Target, a CooT family nickel-binding protein from a Nitrososphaerales archaeon: MCEFKVFSRRGEKEQEVAEDIVYAKASDKYVILRDILGLAIKIPGAVIDEVDVGSEILKLSASPIILKLNKFLKTCDRCKADRVYSDELEALWNEVKASGDEAVRELWKKYGRRKG

Starting nanobody, numbered sequentially rather than by an antibody scheme: QVQLVESGGGLVQAGASLRLSCAASGSISPDNILIMGWYRQAPGKQRELVAAIQTGVDEINYADSVKGRFTISRDRAKNMVYLQMNSLKPEDTAVYYCNFKWNEDFFVQESWGQGTQVTVSS

Predicted complex (target, then binder):
């Protein structure tokens, strides 16, 4: 029986988050995993990076900015396909910008001191 | 640091009822909880799922052997999960463990209680 172990990576850290997984569904906000007993776990801010059937491993990446960017890009694609402007595009882009701005500010606070 | 403490176990006659409670210490945001569940382990057997609330997808799962007799529920405000066990059978004799899984900073965290003994005499 093909039952996957699932690992989630955030930056340089990786964790096994589920085992015996027989179902995975990616959405714009989460990945839903179900095991052989039917138990489901929803992992927010995750995307599927790799499915390796031979080793029975599923790899996810998770971060807040990935979630926001994927939703923005998916909405862009929908607008192009439907040839209709979506009112939510500016708000979605602003969420991406805010997440990036926060990351820059945190790095500046931590490492931004220098002479000169 | 989340500790789970079970209570409500004991010795009862077949056909009786018991209600198990599990209290979580520490701070878990209810919005981050993924699963709250009960497992049991009889002597010489592997730990098995009894019932679980999958809060992220609003689903409840029961082992086939307890369907119709056991009911899992939660108190969101108190970070508690309960197992109402009706029509108990000798086969239900086991140590019952509660288990929480929650999302913290994009990693899944897990905690188990120390267990509470349930013994059902014939």

All structures and effects on binding described here were computed, and none was measured in a laboratory.

## Mutant 1: G56N

G56N, in the binder's CDR2, was predicted to be very harmful. The glycine had made a backbone hydrogen bond to K42, on a strand of the target, whereas the asparagine mutant could not be placed on the target with confidence. A backbone bond might seem indifferent to the side chain, but glycine allows close approaches and conformations that other residues find costly, and this one probably depended on that freedom. The starting sequence remained the best design so far.

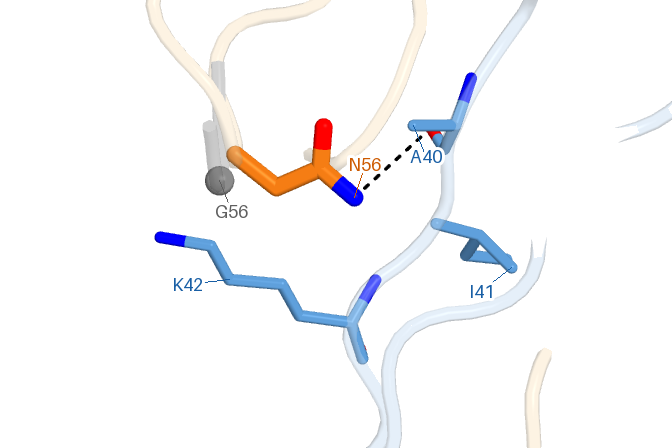
G56N beside target A40, I41 and K42, with the old side chain in gray, the new one in orange and target residues in blue. Dashes in these pictures mark polar contacts in a single prediction; only those that persist from model to model count as bonds in the text.

## Mutant 2: N103V/F107D/V108G

With the CDR3 edits N103V/F107D/V108G, the modelled interface deteriorated severely. Binder N103 had rested against target P44, and F107 had lain across target R10, K13 and Q15. Binder V108 had touched target V17 and I41 while hydrogen bonding to Q15 through its backbone. No reliable complex remained for comparison. Losing both an aromatic ring and a valine plausibly stripped the loop of much of its nonpolar contact surface, but the damage could not be assigned to any one edit. All three were discarded.

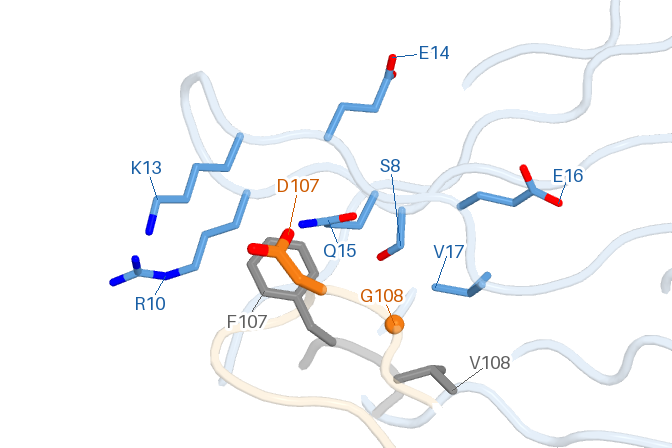
F107D and V108G with target S8, R10, K13, E14, Q15, E16 and V17.

## Mutant 3: F107Y

On its own, F107Y was predicted to be harmful. Arginine, lysine and glutamine have polar tips but hydrocarbon stems, so target R10, K13 and Q15 could offer a reasonable bed for the binder's phenyl ring. Tyrosine added only a hydroxyl, yet the binding mode became uncertain. The hydroxyl may have lacked room or a hydrogen bonding partner, although the old contacts did not settle this. Phenylalanine stayed.

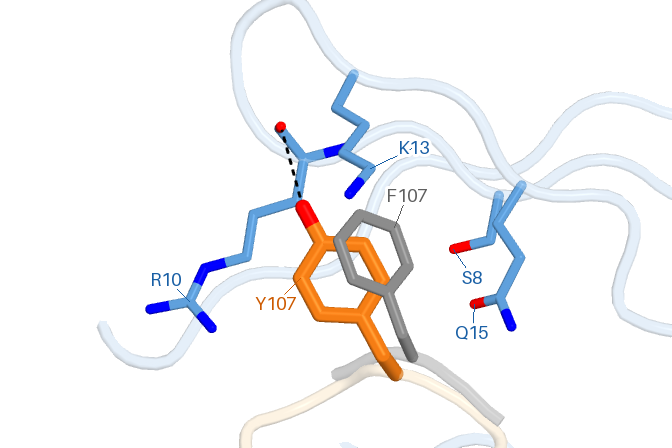
F107Y with target S8, R10, K13 and Q15.

## Mutant 4: N103F

The modelled interface improved with N103F. Where the binder's asparagine had reached only target P44, phenylalanine also met I43 on the adjoining strand and L67 on a helix. These residues form a nonpolar patch, which an aromatic ring probably covered better than a small amide could. Elsewhere, binder I35 gained contact with target I41 and binder F107 with target S8, while binder F106 moved off target P64. This mutant became the best design so far.

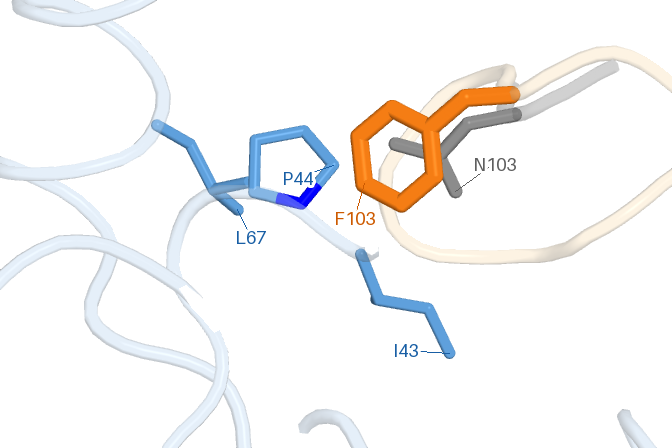
N103F with target I43, P44 and L67, the old binder laid onto the new pose.

## Mutant 5: N32D

N32D, in CDR1, was predicted to be harmless but brought no gain. Neither asparagine nor aspartate held a persistent contact with the target, so the added negative charge had no evident partner. The backbone hydrogen bond from binder D105 to target R10 disappeared, without an appreciable effect on the outcome. The edit was not carried forward.

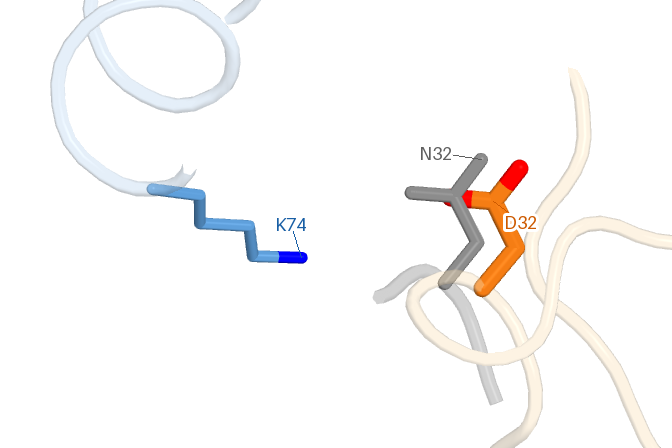
N32D shown with target K74.

## Mutant 6: D105P

D105P made the modelled interface deteriorate sharply. In the best design so far, this CDR3 aspartate hydrogen bonded through its backbone to target R10, and with proline there was no longer a convincing docked arrangement. Proline removes the backbone NH, restricts the loop's geometry and takes away the negative charge, any of which might have mattered. Since N32D had lost the same hydrogen bond at no real cost, that bond alone seemed an insufficient explanation. Aspartate was retained.

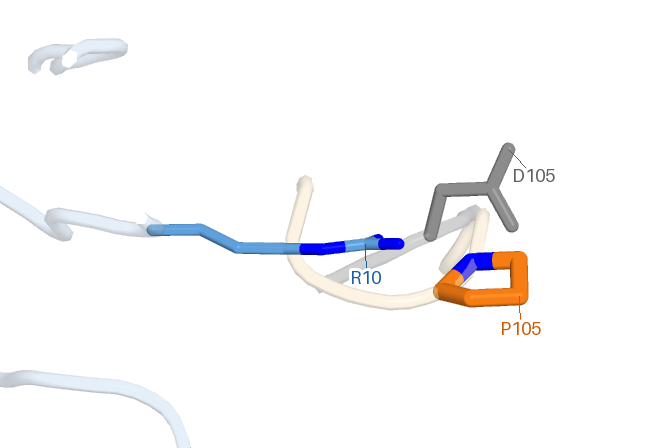
D105P with target R10, the mutant laid onto the earlier design's pose.

## Mutant 7: D105S

At the same position, D105S was predicted to be highly harmful. Serine keeps the backbone NH and imposes none of proline's constraints, but the binder again found no dependable position on the target. What the two mutants shared was the loss of the aspartate side chain. Its carboxylate had formed a salt bridge with target R10 in the starting design, although that was not a steady contact after N103F. It may have supplied a favorable charge near the arginine or helped shape CDR3. The N103F design remained in place.

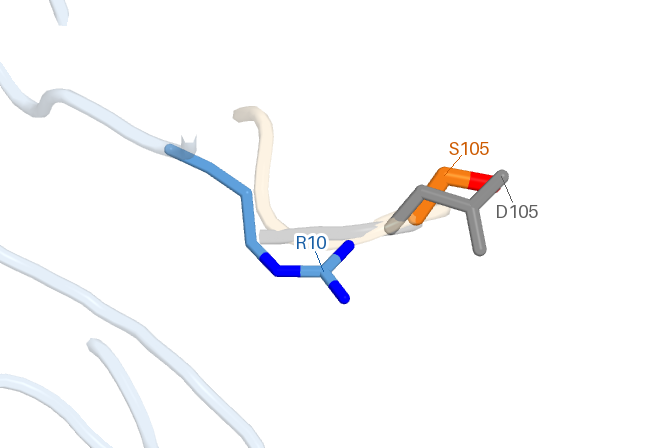
D105S with target R10.

## Mutant 8: F106V

The modelled interface deteriorated with F106V. This CDR3 phenylalanine had been broadly engaged, touching target S8, R9 and R10 as well as A46, S61, A62 and L67. Valine reached only target R10, A62 and S63. Its neighbors suffered too, as binder D105 lost its backbone bond to target R10 and binder F107 lost contact with target S8. Hydrophobic character alone was evidently not enough, and the site seemed to need the ring's size to span these separate stretches of the target chain. The edit was dropped.

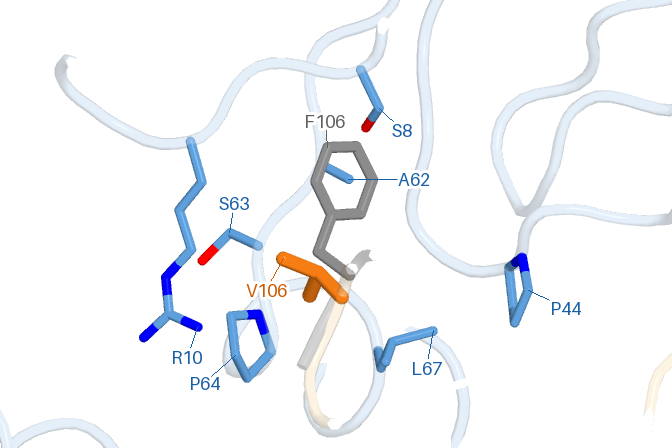
F106V among target S8, R10, P44, A62, S63, P64 and L67.

## Mutant 9: G56R

Returning to CDR2, G56R was predicted to do major harm. The glycine's backbone bond to target K42 gave way to a complex too uncertain to interpret. An arginine near a lysine could be repelled, but neutral asparagine had also been very harmful here. The simpler inference was that this position had little tolerance for a side chain, whether for lack of space or because of its backbone conformation. Glycine stayed.

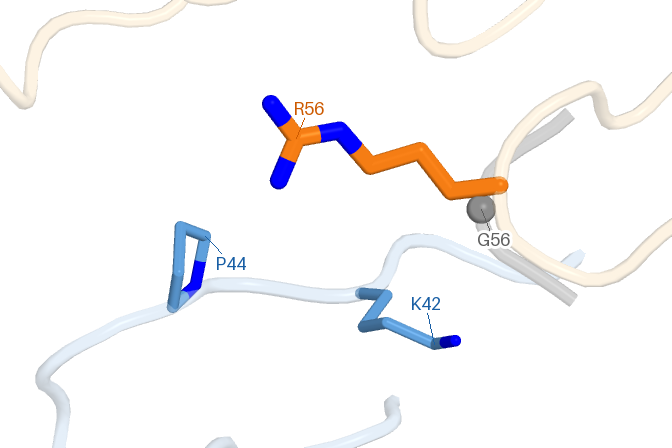
G56R with target K42 and P44.

## Mutant 10: N32Q

N32Q left the modelled interface essentially unchanged. Lengthening this CDR1 side chain by a methylene did not bring it into lasting contact with the target. Together with N32D, this suggested that binder position 32 lay outside the working interface and accepted modest polar changes. The N103F design was still the best so far.

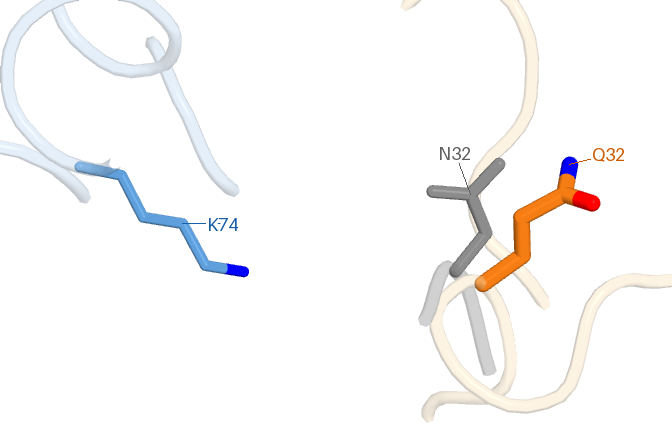
N32Q shown with target K74.

## Mutant 11: A52L

A52L, in CDR2, caused the modelled interface to deteriorate greatly. The binder's alanine had only grazed target L39, and the leucine mutant gave no trustworthy complex. A light contact does not necessarily mean there is a cavity to fill. Binder L49, Q54 and N61 already gathered around target L39, so a larger side chain probably crowded the site or disturbed the binder's own packing. Alanine was kept.

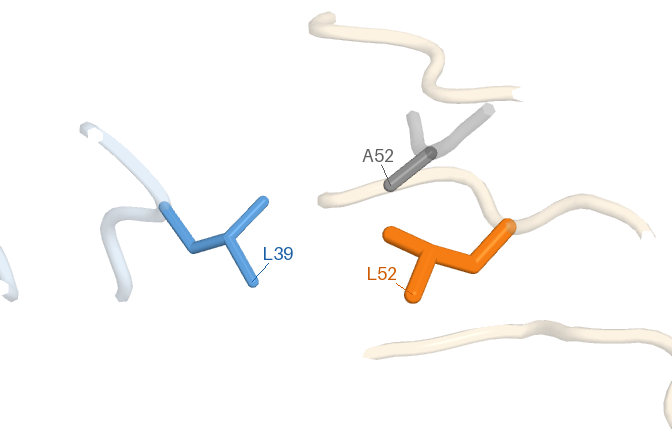
A52L with target L39.

## Mutant 12: L34I

The CDR1 edit L34I was predicted to be severely harmful. Leucine had lain against target I41, but with its isomer the binder's placement became unreliable. The two residues have nearly the same volume and hydrophobicity, which pointed to shape. Isoleucine branches at the beta carbon, and that bulk beside the backbone may have altered the loop or obstructed its approach to the target strand. The edit was not adopted.

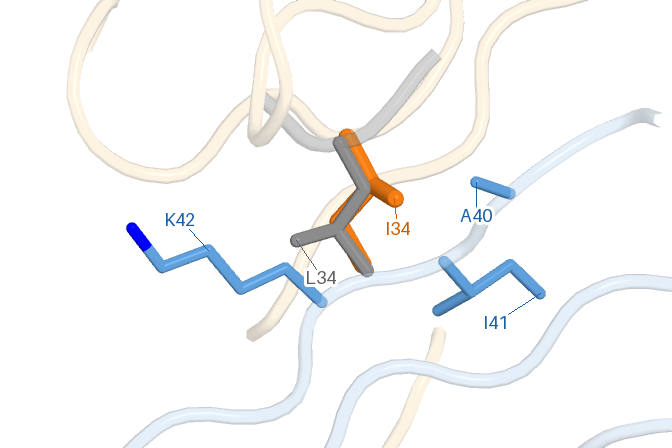
L34I with target A40, I41 and K42.

## Mutant 13: N32D/F106Q/V108A

The modelled interface deteriorated drastically under N32D/F106Q/V108A, and no credible pose emerged. Binder N32 had made no steady contact, and N32D alone had been harmless, so suspicion fell on the CDR3 edits. Glutamine replaced the ring that spanned target R10, A62 and L67, while alanine shortened the side chain touching target V17. Both reduced nonpolar surface, but their separate effects could not be resolved. None of the edits was kept.

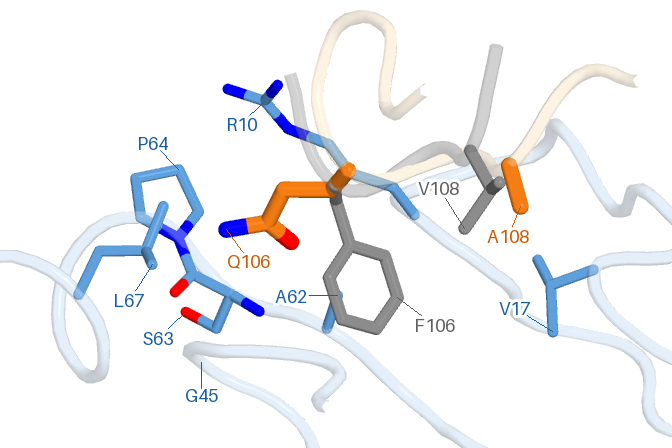
F106Q and V108A with target R10, V17, G45, A62, S63, P64 and L67.

## Mutant 14: Q54S

Q54S, in CDR2, was predicted to be helpful. Glutamine had leaned on target L39 and hydrogen bonded to the backbone of target A40. Serine preserved a bond to that backbone and sat against A40 itself, while binder I35 and A52 came into firm contact with target L39. The shorter side chain apparently let the surfaces settle together more closely. There were losses, since binder V57 left target A40 and binder N61 gave up its bond to the backbone of target L37, but the balance was favorable. Q54S joined N103F in the best design so far.

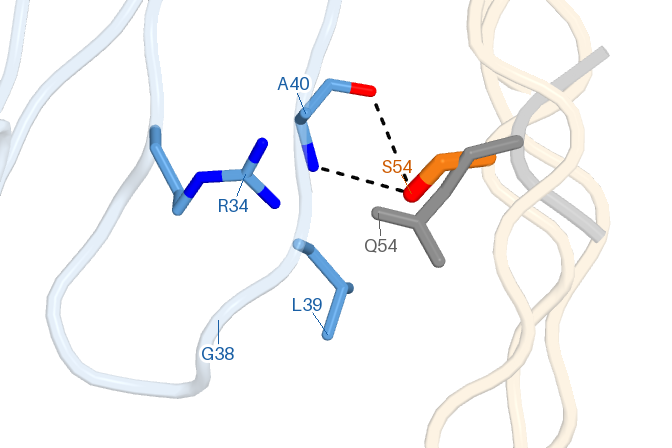
Q54S with target R34, G38, L39 and A40.

## Mutant 15: L34Q

L34Q was predicted to be harmless, with no net benefit. Glutamine maintained the binder's contact with target I41 and added a hydrogen bond to the backbone of target K42. In CDR3, binder F103 gained target K42 but lost L67, and binder F106 gained target S63. The new bond may have been offset by the cost of taking an amide out of water. Like leucine, glutamine is unbranched at the beta carbon, consistent with shape having been the problem for isoleucine. The N103F/Q54S design was retained.

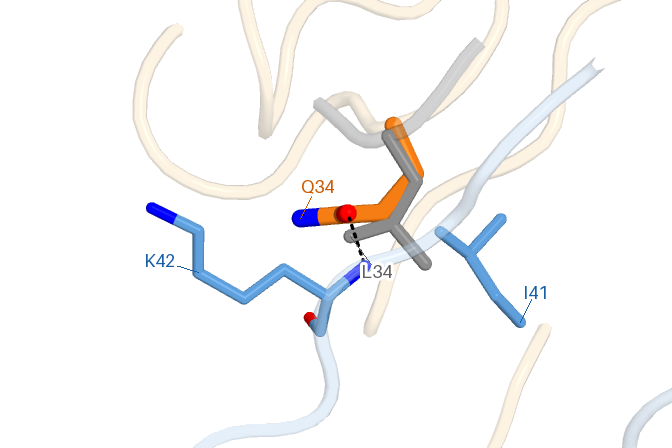
L34Q with target I41 and K42.

## Mutant 16: F103W

Enlarging the CDR3 ring through F103W was predicted to be harmful. Tryptophan still touched target I43 and P44, but met A62 in place of L67. Losing L67 could hardly be the whole reason, because L34Q had done so without penalty. More likely the bulkier indole fitted this patch less well, with phenylalanine close to the useful size. Phenylalanine was kept.

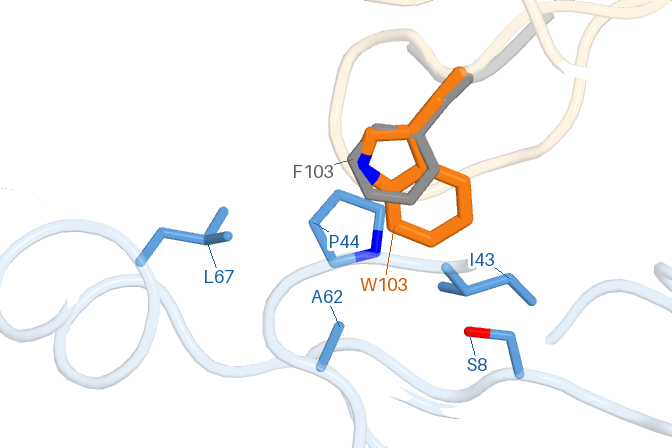
F103W with target S8, I43, P44, A62 and L67.

## Mutant 17: P30S/L34Q/D58G

With P30S/L34Q/D58G, the modelled interface improved. Binder Q34 lay against target I41 and K42 and again hydrogen bonded to the K42 backbone. Binder V57 regained target A40, F106 picked up target S63, and F103 lost target L67. Neither binder position 30 in CDR1 nor 58 in CDR2 made steady contact before or after. Because L34Q alone had been neutral, the gain appeared to need at least one of the other edits, perhaps through greater loop freedom, but the contacts did not show which or how. All three were carried forward.

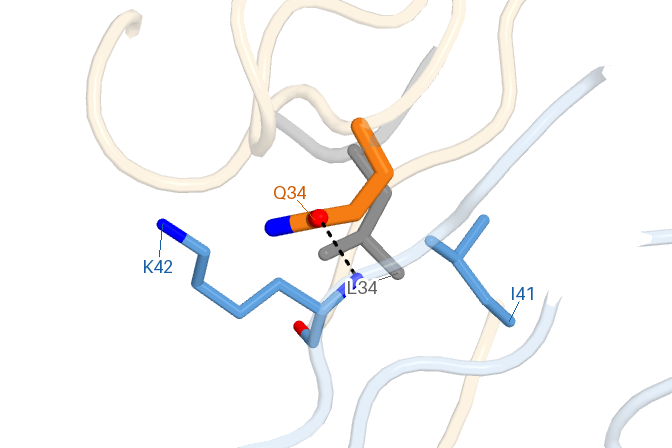
L34Q, within the triple mutant, with target I41 and K42.

## The resulting design

The best design overall carried P30S/L34Q/Q54S/D58G/N103F. Its modelled interface was greatly improved over the start and was predicted with confidence.

Final sequence: QVQLVESGGGLVQAGASLRLSCAASGSISSDNIQIMGWYRQAPGKQRELVAAISTGVGEINYADSVKGRFTISRDRAKNMVYLQMNSLKPEDTAVYYCNFKWFEDFFVQESWGQGTQVTVSS

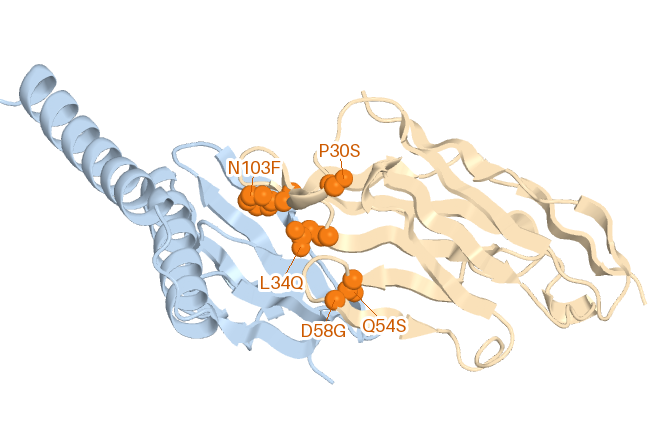
The whole final complex, with the target in pale blue, the binder in pale orange and side chains that differ from the start as orange spheres.

The predictions favored a binder that fitted closely along the target strand from L39 to I43. Binder Q34, S54 and G56 supplied hydrogen bonds there, and I35, L49, A52, V57 and N61 supplied packing, with a nearby salt bridge from binder E59 to target R34. Small residues suited this region: alanine at 52, serine at 54 and glycine at 56. Position 34 accepted leucine or glutamine, while position 32 offered no predicted gain.

In CDR3, the predictions favored phenylalanine at 103 against target I43 and P44, at 106 between target R10 and the helix bearing P64 and L67, and at 107 over target S8 and K13 to Q15. Binder V108 added a backbone bond to target Q15 and contact with V17, though it was never edited alone. Aspartate was preferred at 105 even without a steady contact in the final model. The changes to avoid were added bulk at binder 52 or 56, beta branching at 34, loss of the aspartate at 105, a smaller side chain at 106, and even the aromatic substitutions of tryptophan at 103 or tyrosine at 107.